Target, a sulfhydryl oxidase from Neocallimastix californiae: MDSTGEEKIENKETNKYNLLHGDVIMPELGDPVVRAELGRATWTLLHSITSRFPENPTEEEADALEQFIFLTARLYPCGDCAKHFQKMLEKIPYSTKTREDASKWICNIHNGANKFLKKDIFDCDKIPERWPCYKCEESNTDDRRFTDNLKLDIL

Starting design, a 70-residue minibinder: MTKLQKILSRLTDEQLEELYEDPDSELMVEVIEAYAEAEGISADIVYFYYGLPDDPEENRAFVRSIRRNQ

The site is largely helical. It includes the target's aromatic Trp43, Tyr76, His84, Phe85 and Phe116, along with Cys81 and Leu117, and the charged Arg35, Arg40, Asp80, Lys119 and Arg130. The binder meets it with helix 4 and neighboring helices and loops. All structures and outcomes here come from computer prediction rather than measurement. Each round makes replacements in the working design, the best binder so far, and is judged against it.

## Round 1

Problem: In binder helix 4, Tyr47 rests against the target's Arg35 and Ala36. Binder Tyr49 contacts target Trp43, Met88, Ala113, Phe116 and Leu117, and hydrogen-bonds to His84 and the Phe85 backbone. What does Tyr47Val/Tyr49Trp do?

Solution: The pair is predicted to diminish binding sharply, and the variant cannot be placed reliably on the target. Valine may cover too little surface, or tryptophan may crowd a space that fits tyrosine, but their effects cannot be separated.

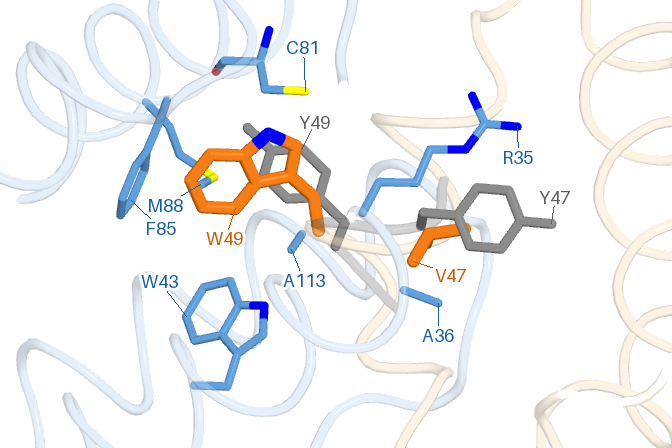
Tyr47Val/Tyr49Trp is laid onto the earlier pose near Arg35, Trp43, Phe85 and Met88, with old side chains gray, new ones orange and target residues blue. Only one of the repeated predictions is pictured each time, with dashes for its possible hydrogen bonds; a bond that most other predictions lack is treated as absent in the text.

## Round 2

Problem: Phe48, in binder helix 4, sits among the target's Thr42, Trp43, Tyr76, Cys81 and Phe85, with a backbone hydrogen bond to Trp43. How does Phe48Val fare?

Solution: It is a far poorer predicted binder. Valine reaches target Arg35, Tyr76 and Cys81 but loses Thr42, Trp43 and Phe85, and binder Asp44 loses its hydrogen bond to the target's Gly30 backbone. The short side chain probably leaves this aromatic pocket underfilled.

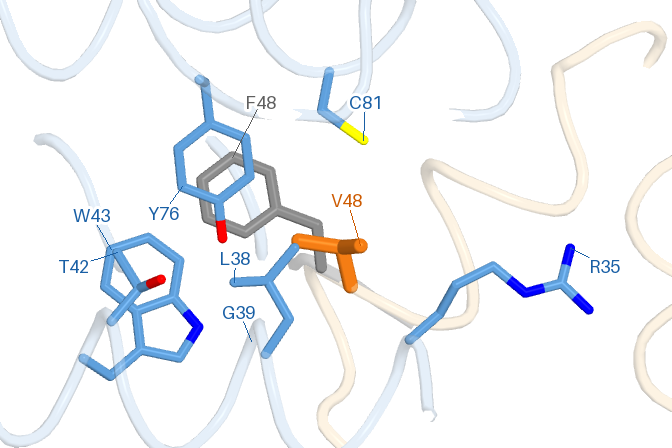
Phe48Val is shown with target Arg35, Thr42, Trp43, Tyr76 and Cys81.

## Round 3

Problem: The ring of binder Tyr47 lies against target Arg35 and Ala36. What follows from the acidic replacement Tyr47Glu?

Solution: The variant is predicted to bind more weakly. Glutamate forms a salt bridge with target Arg35 but leaves Ala36, while binder Asp44 comes close to the similarly charged target Asp80. The new charge pair apparently fails to make up for the ring's broad contact.

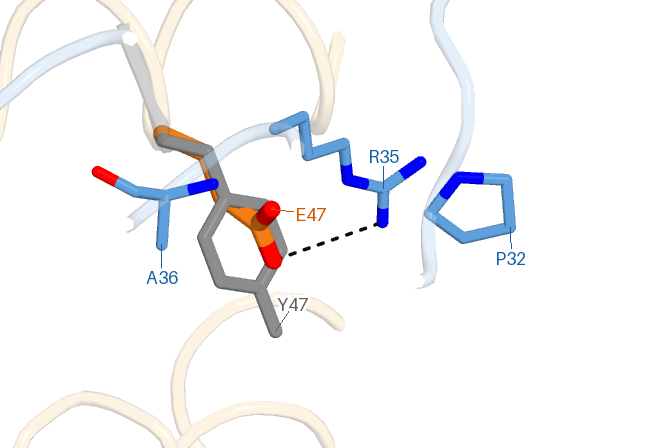
Tyr47Glu appears beside target Pro32, Arg35 and Ala36.

## Round 4

Problem: Pro53, in the binder loop after helix 4, only grazes target Arg40. What is the effect of Pro53Glu?

Solution: Predicted binding is essentially unchanged, so the proline stays. Glutamate does form a salt bridge with target Arg130, but such pairs may add little where water competes for both charges.

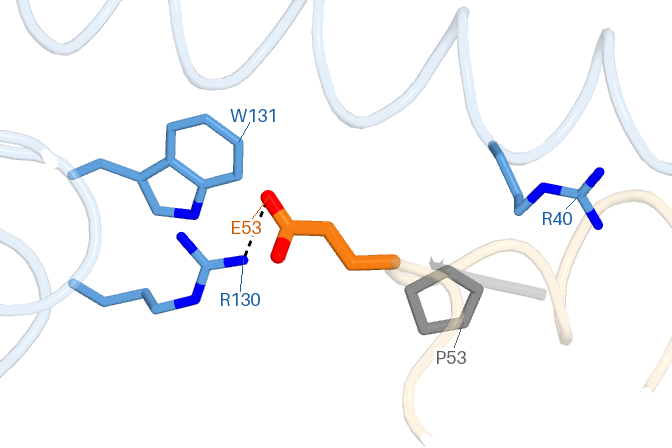
Pro53Glu is drawn with target Arg40, Arg130 and Trp131.

## Round 5

Problem: Asp54, in the same binder loop, also just brushes target Arg40. Does Asp54Glu matter?

Solution: It makes no real difference to predicted binding and is not kept. The longer acid has only a glancing contact with target Arg130, which suggests that neither residue contributes much in this design.

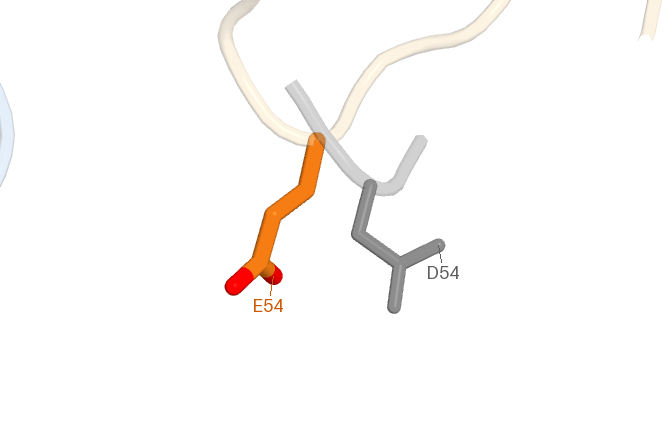
Asp54Glu is shown with no target residue near enough to draw.

## Round 6

Problem: Arg68, in binder helix 5, makes a salt bridge with target Asp120. What happens with Arg68Ser?

Solution: The variant is predicted to bind about as tightly, and is not adopted. Serine makes no lasting contact with the target, and binder Tyr35 loses its hydrogen bond to the target's Leu117 backbone. Both interactions seem dispensable here.

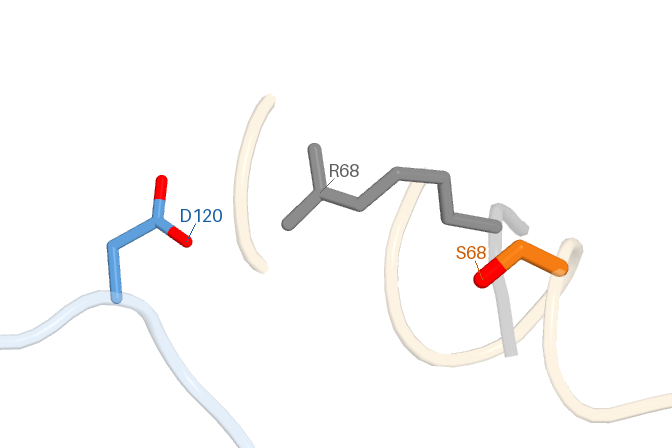
Arg68Ser is shown next to target Asp120.

## Round 7

Problem: Binder Phe48 occupies the pocket lined by target Trp43, Tyr76, Cys81 and Phe85. How does the polar replacement Phe48Gln compare?

Solution: Predicted binding falls steeply, and no dependable bound arrangement emerges. Glutamine lacks the ring's flat surface, and its amide is probably costly to bury among these side chains.

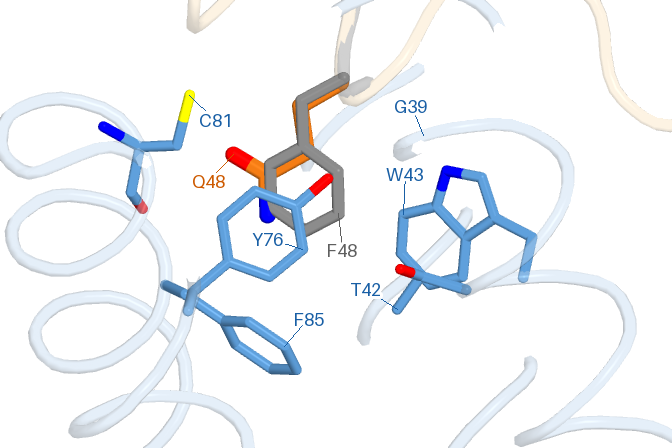
Phe48Gln is drawn with target Thr42, Trp43, Tyr76, Cys81 and Phe85.

## Round 8

Problem: Phe48Leu puts an aliphatic side chain where the binder's ring meets target Trp43, Tyr76 and Phe85. What results?

Solution: This variant is predicted to bind much more weakly, and its position on the target is uncertain. Taken with valine and glutamine, the result suggests that the pocket needs the size and shape of an aromatic ring, beyond mere hydrophobicity.

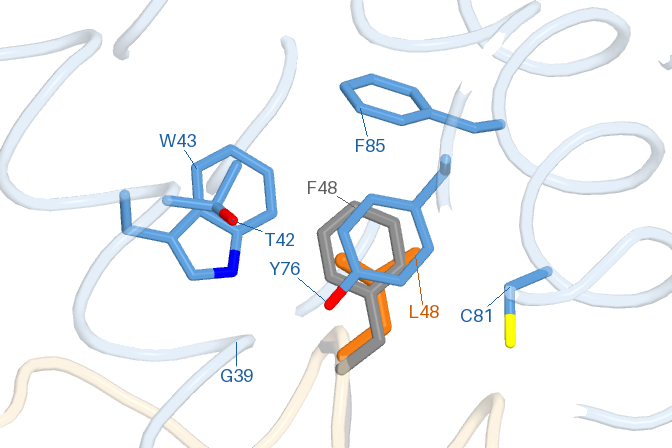
Phe48Leu is shown among target Thr42, Trp43, Tyr76, Cys81 and Phe85.

## Round 9

Problem: Tyr35, in binder helix 3, hydrogen-bonds to the target's Leu117 backbone. Ile45, in helix 4, contacts target Asp80, Cys81, His84 and Phe116. What does Tyr35Trp/Ile45Leu do?

Solution: Together they are predicted to diminish binding. Tryptophan leans on target Leu117 without the hydrogen bond, leucine loses target Asp80, and binder Phe48 slips away from target Thr42. The altered shapes may disturb the seating of helix 4, though either replacement could be responsible.

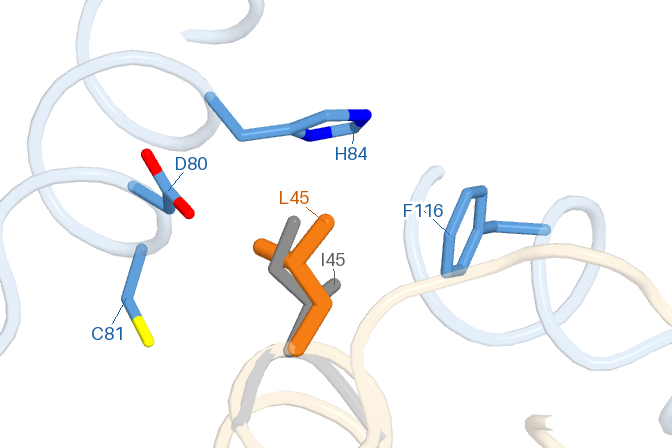
Ile45Leu is shown with target Asp80, Cys81, His84 and Phe116.

## Round 10

Problem: Glu58, in binder helix 5, makes only slight contact with target Arg130. What comes of shortening it with Glu58Asp?

Solution: The replacement is predicted to boost binding and enters the working design. Aspartate has no persistent target contact in this model, but binder Tyr50 gains a hydrogen bond to target Arg40. The benefit may be indirect, through a small adjustment of the binder.

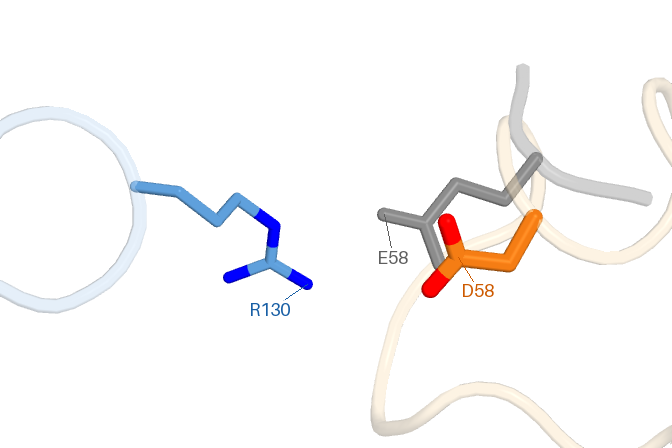
Glu58Asp is drawn near target Arg130.

## Round 11

Problem: Binder Ile45 lies against target Asp80, Cys81, His84 and Phe116. How does the smaller Ile45Val perform?

Solution: Predicted binding holds steady, and the working design stays as it is. Valine keeps the same partners. Like isoleucine, it branches close to the backbone, which may be enough to cover this patch.

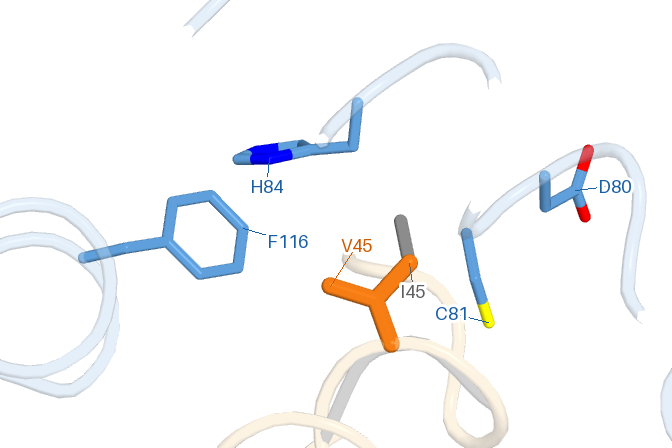
Ile45Val appears with target Asp80, Cys81, His84 and Phe116.

## Round 12

Problem: Ser65, in binder helix 5, hydrogen-bonds to the target's Lys118 backbone and touches Lys119. Binder Ile45 still meets target Asp80, Cys81, His84 and Phe116. What does Ile45Val/Ser65Ala do?

Solution: The result is a better predicted binder, and both replacements are carried forward. Valine keeps its partners, alanine stays against target Lys119, and binder Arg68 takes over hydrogen bonding to the Lys118 backbone. Because Ile45Val alone was neutral, the gain probably comes from Ser65Ala, by itself or in combination. Alanine favors helices and may steady this one.

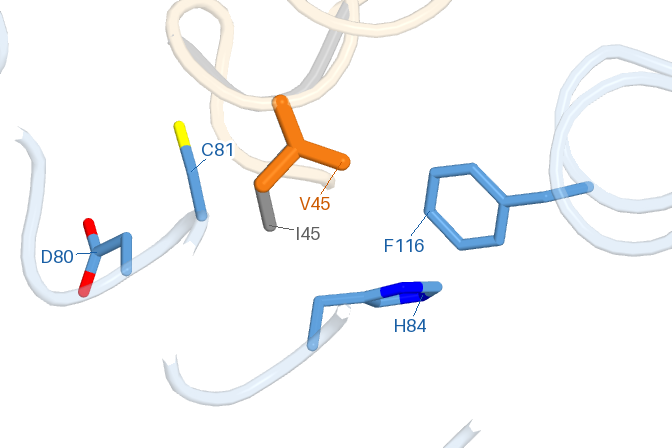
Ile45Val, from this pair, is shown with target Asp80, Cys81, His84 and Phe116.

## Round 13

Problem: Glu21, in binder helix 2, has no regular contact with the target, while binder Tyr47 rests on target Arg35 and Ala36. How does Glu21Asp/Tyr47Glu fare?

Solution: The pair is predicted to bind far more weakly. Asp21 stays clear of the target, and Glu47 touches both old partners and forms a salt bridge with Arg35. Binder Tyr50 loses target Ala36, and binder Arg68 loses its bond to target Lys118. Removing the ring plausibly hurts, as in round 3, but the larger drop could reflect Glu21Asp or the updated working design.

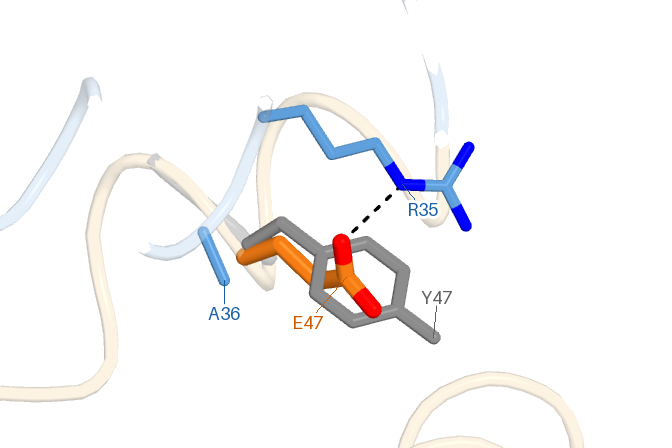
Tyr47Glu is shown with target Arg35 and Ala36.

## Round 14

Problem: Tyr50, in binder helix 4, now touches target Ala36, hydrogen-bonds to Arg40 and has a backbone hydrogen bond with Lys119. What is the effect of Tyr50Arg?

Solution: The variant is predicted to bind more tightly and becomes the working design. Arginine keeps the Lys119 bond but sits near the positive target Arg40, so its own contacts do not explain the gain.

The surroundings shift, however. Binder Tyr49 hydrogen-bonds to the target's His84 backbone, binder Leu52 reaches target Trp131, and binder Asp54 settles against Arg40. Binder Asp44 also moves away from the acidic target Asp80. These changes may outweigh the contacts that binder Val45 and Val46 lose with target Phe116 and Leu117, respectively.

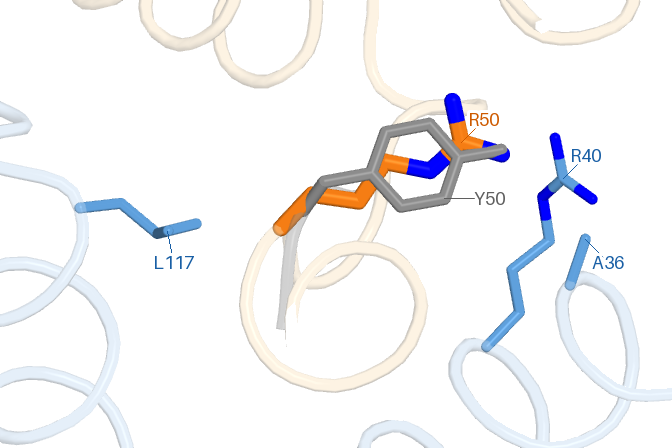
Tyr50Arg is drawn with target Ala36, Arg40 and Leu117.

## Round 15

Problem: Gly51 begins the binder loop after helix 4 and lightly touches target Gly39, Arg40, Trp43 and His110. What happens with Gly51Ile?

Solution: A large loss of binding is predicted. Isoleucine presses against target Arg40, while binder Leu52 loses that contact. Glycine probably permits a close approach or a backbone turn that a bulky, branched residue cannot match.

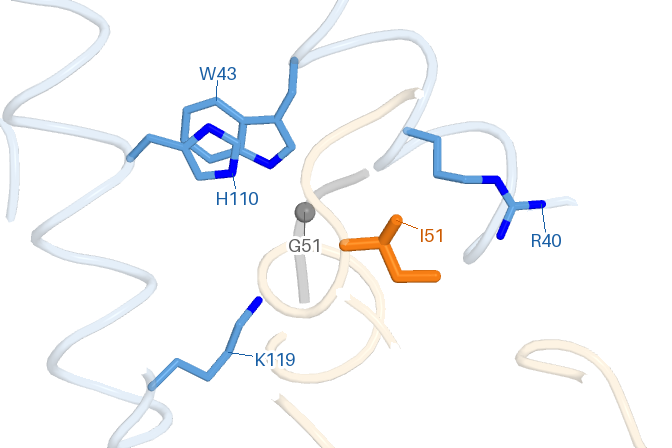
Gly51Ile is shown among target Arg40, Trp43, His110 and Lys119.

## Round 16

Problem: Leu52, in the same binder loop, nestles against target Arg40, Trp43, His110 and Trp131. How does Leu52Phe compare?

Solution: It is a poorer predicted binder. The ring adds target Thr44 and His47 but gives up Arg40, and binder Arg68 loses its salt bridge to target Asp120. That bridge seemed dispensable in round 6, so a less suitable fit for the larger side chain is the likelier cause.

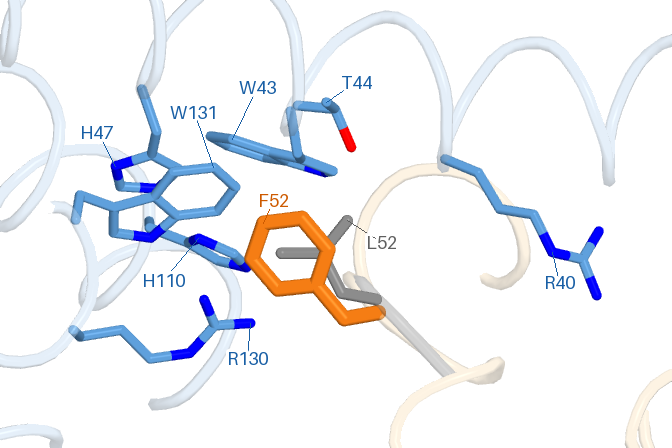
Leu52Phe appears with target Arg40, Trp43, Thr44, His47, His110 and Trp131.

## Round 17

Problem: Pro23, in a binder loop, only skims target Arg40. What does Pro23Val do?

Solution: It is predicted to diminish binding greatly. Valine skims Arg40 too, so the direct contact explains little. Elsewhere, binder Phe48 loses target Thr42, binder Asp54 loses its close contact with Arg40, and binder Tyr49 shifts its hydrogen bond from the backbone of target His84 to the side chain. Proline's rigidity may help hold the binder in shape.

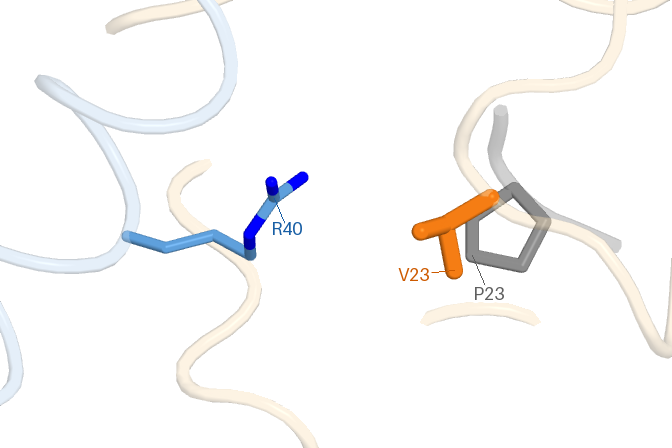
Pro23Val is shown beside target Arg40.

## The final design

The best design overall comes from round 14 and carries Ile45Val/Tyr50Arg/Glu58Asp/Ser65Ala. It is predicted to bind far more tightly than the starting design, with a confidently modelled interface.

Final sequence: MTKLQKILSRLTDEQLEELYEDPDSELMVEVIEAYAEAEGISADVVYFYRGLPDDPEDNRAFVRAIRRNQ

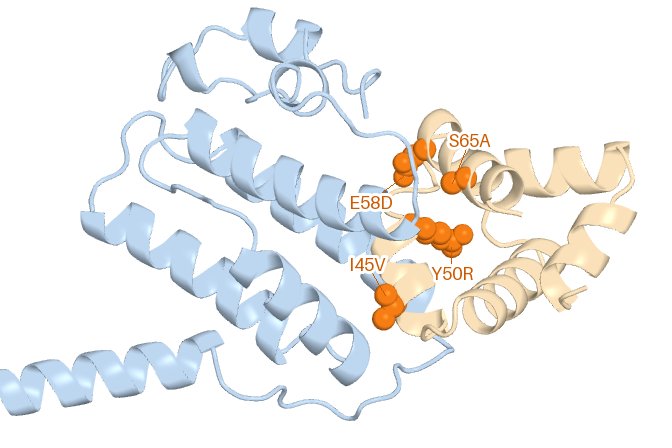
The whole final complex shows the target in pale blue and the binder in pale orange, with side chains that differ from the start as orange spheres.

## What this target wants

The predictions favor an interface built on binder helix 4. The clearest requirement is phenylalanine at 48, in the pocket formed by target Thr42, Trp43, Tyr76, Cys81 and Phe85. Tyrosine is preferred to glutamate at 47, against target Arg35 and Ala36. Binder Tyr49 makes broad contact around target Met88, Phe116 and Leu117, although it is never varied alone. Position 45 accepts isoleucine or valine.

Nearby, the predictions favor binder Arg50, Gly51 and Leu52, with Asp58 and Ala65 in helix 5 and Pro23 in its loop. Several of these seem to act through the binder's shape. In the final model, binder acids also pair with target Arg35, Arg40, Lys119 and Arg130, yet adding a salt bridge at 53 or removing one at 68 changes little.

The replacements to avoid, by these predictions, are those that trade the ring at 47 for an acid, put a smaller or polar side chain at 48, add bulk at 51 or 52, or give up the proline at 23.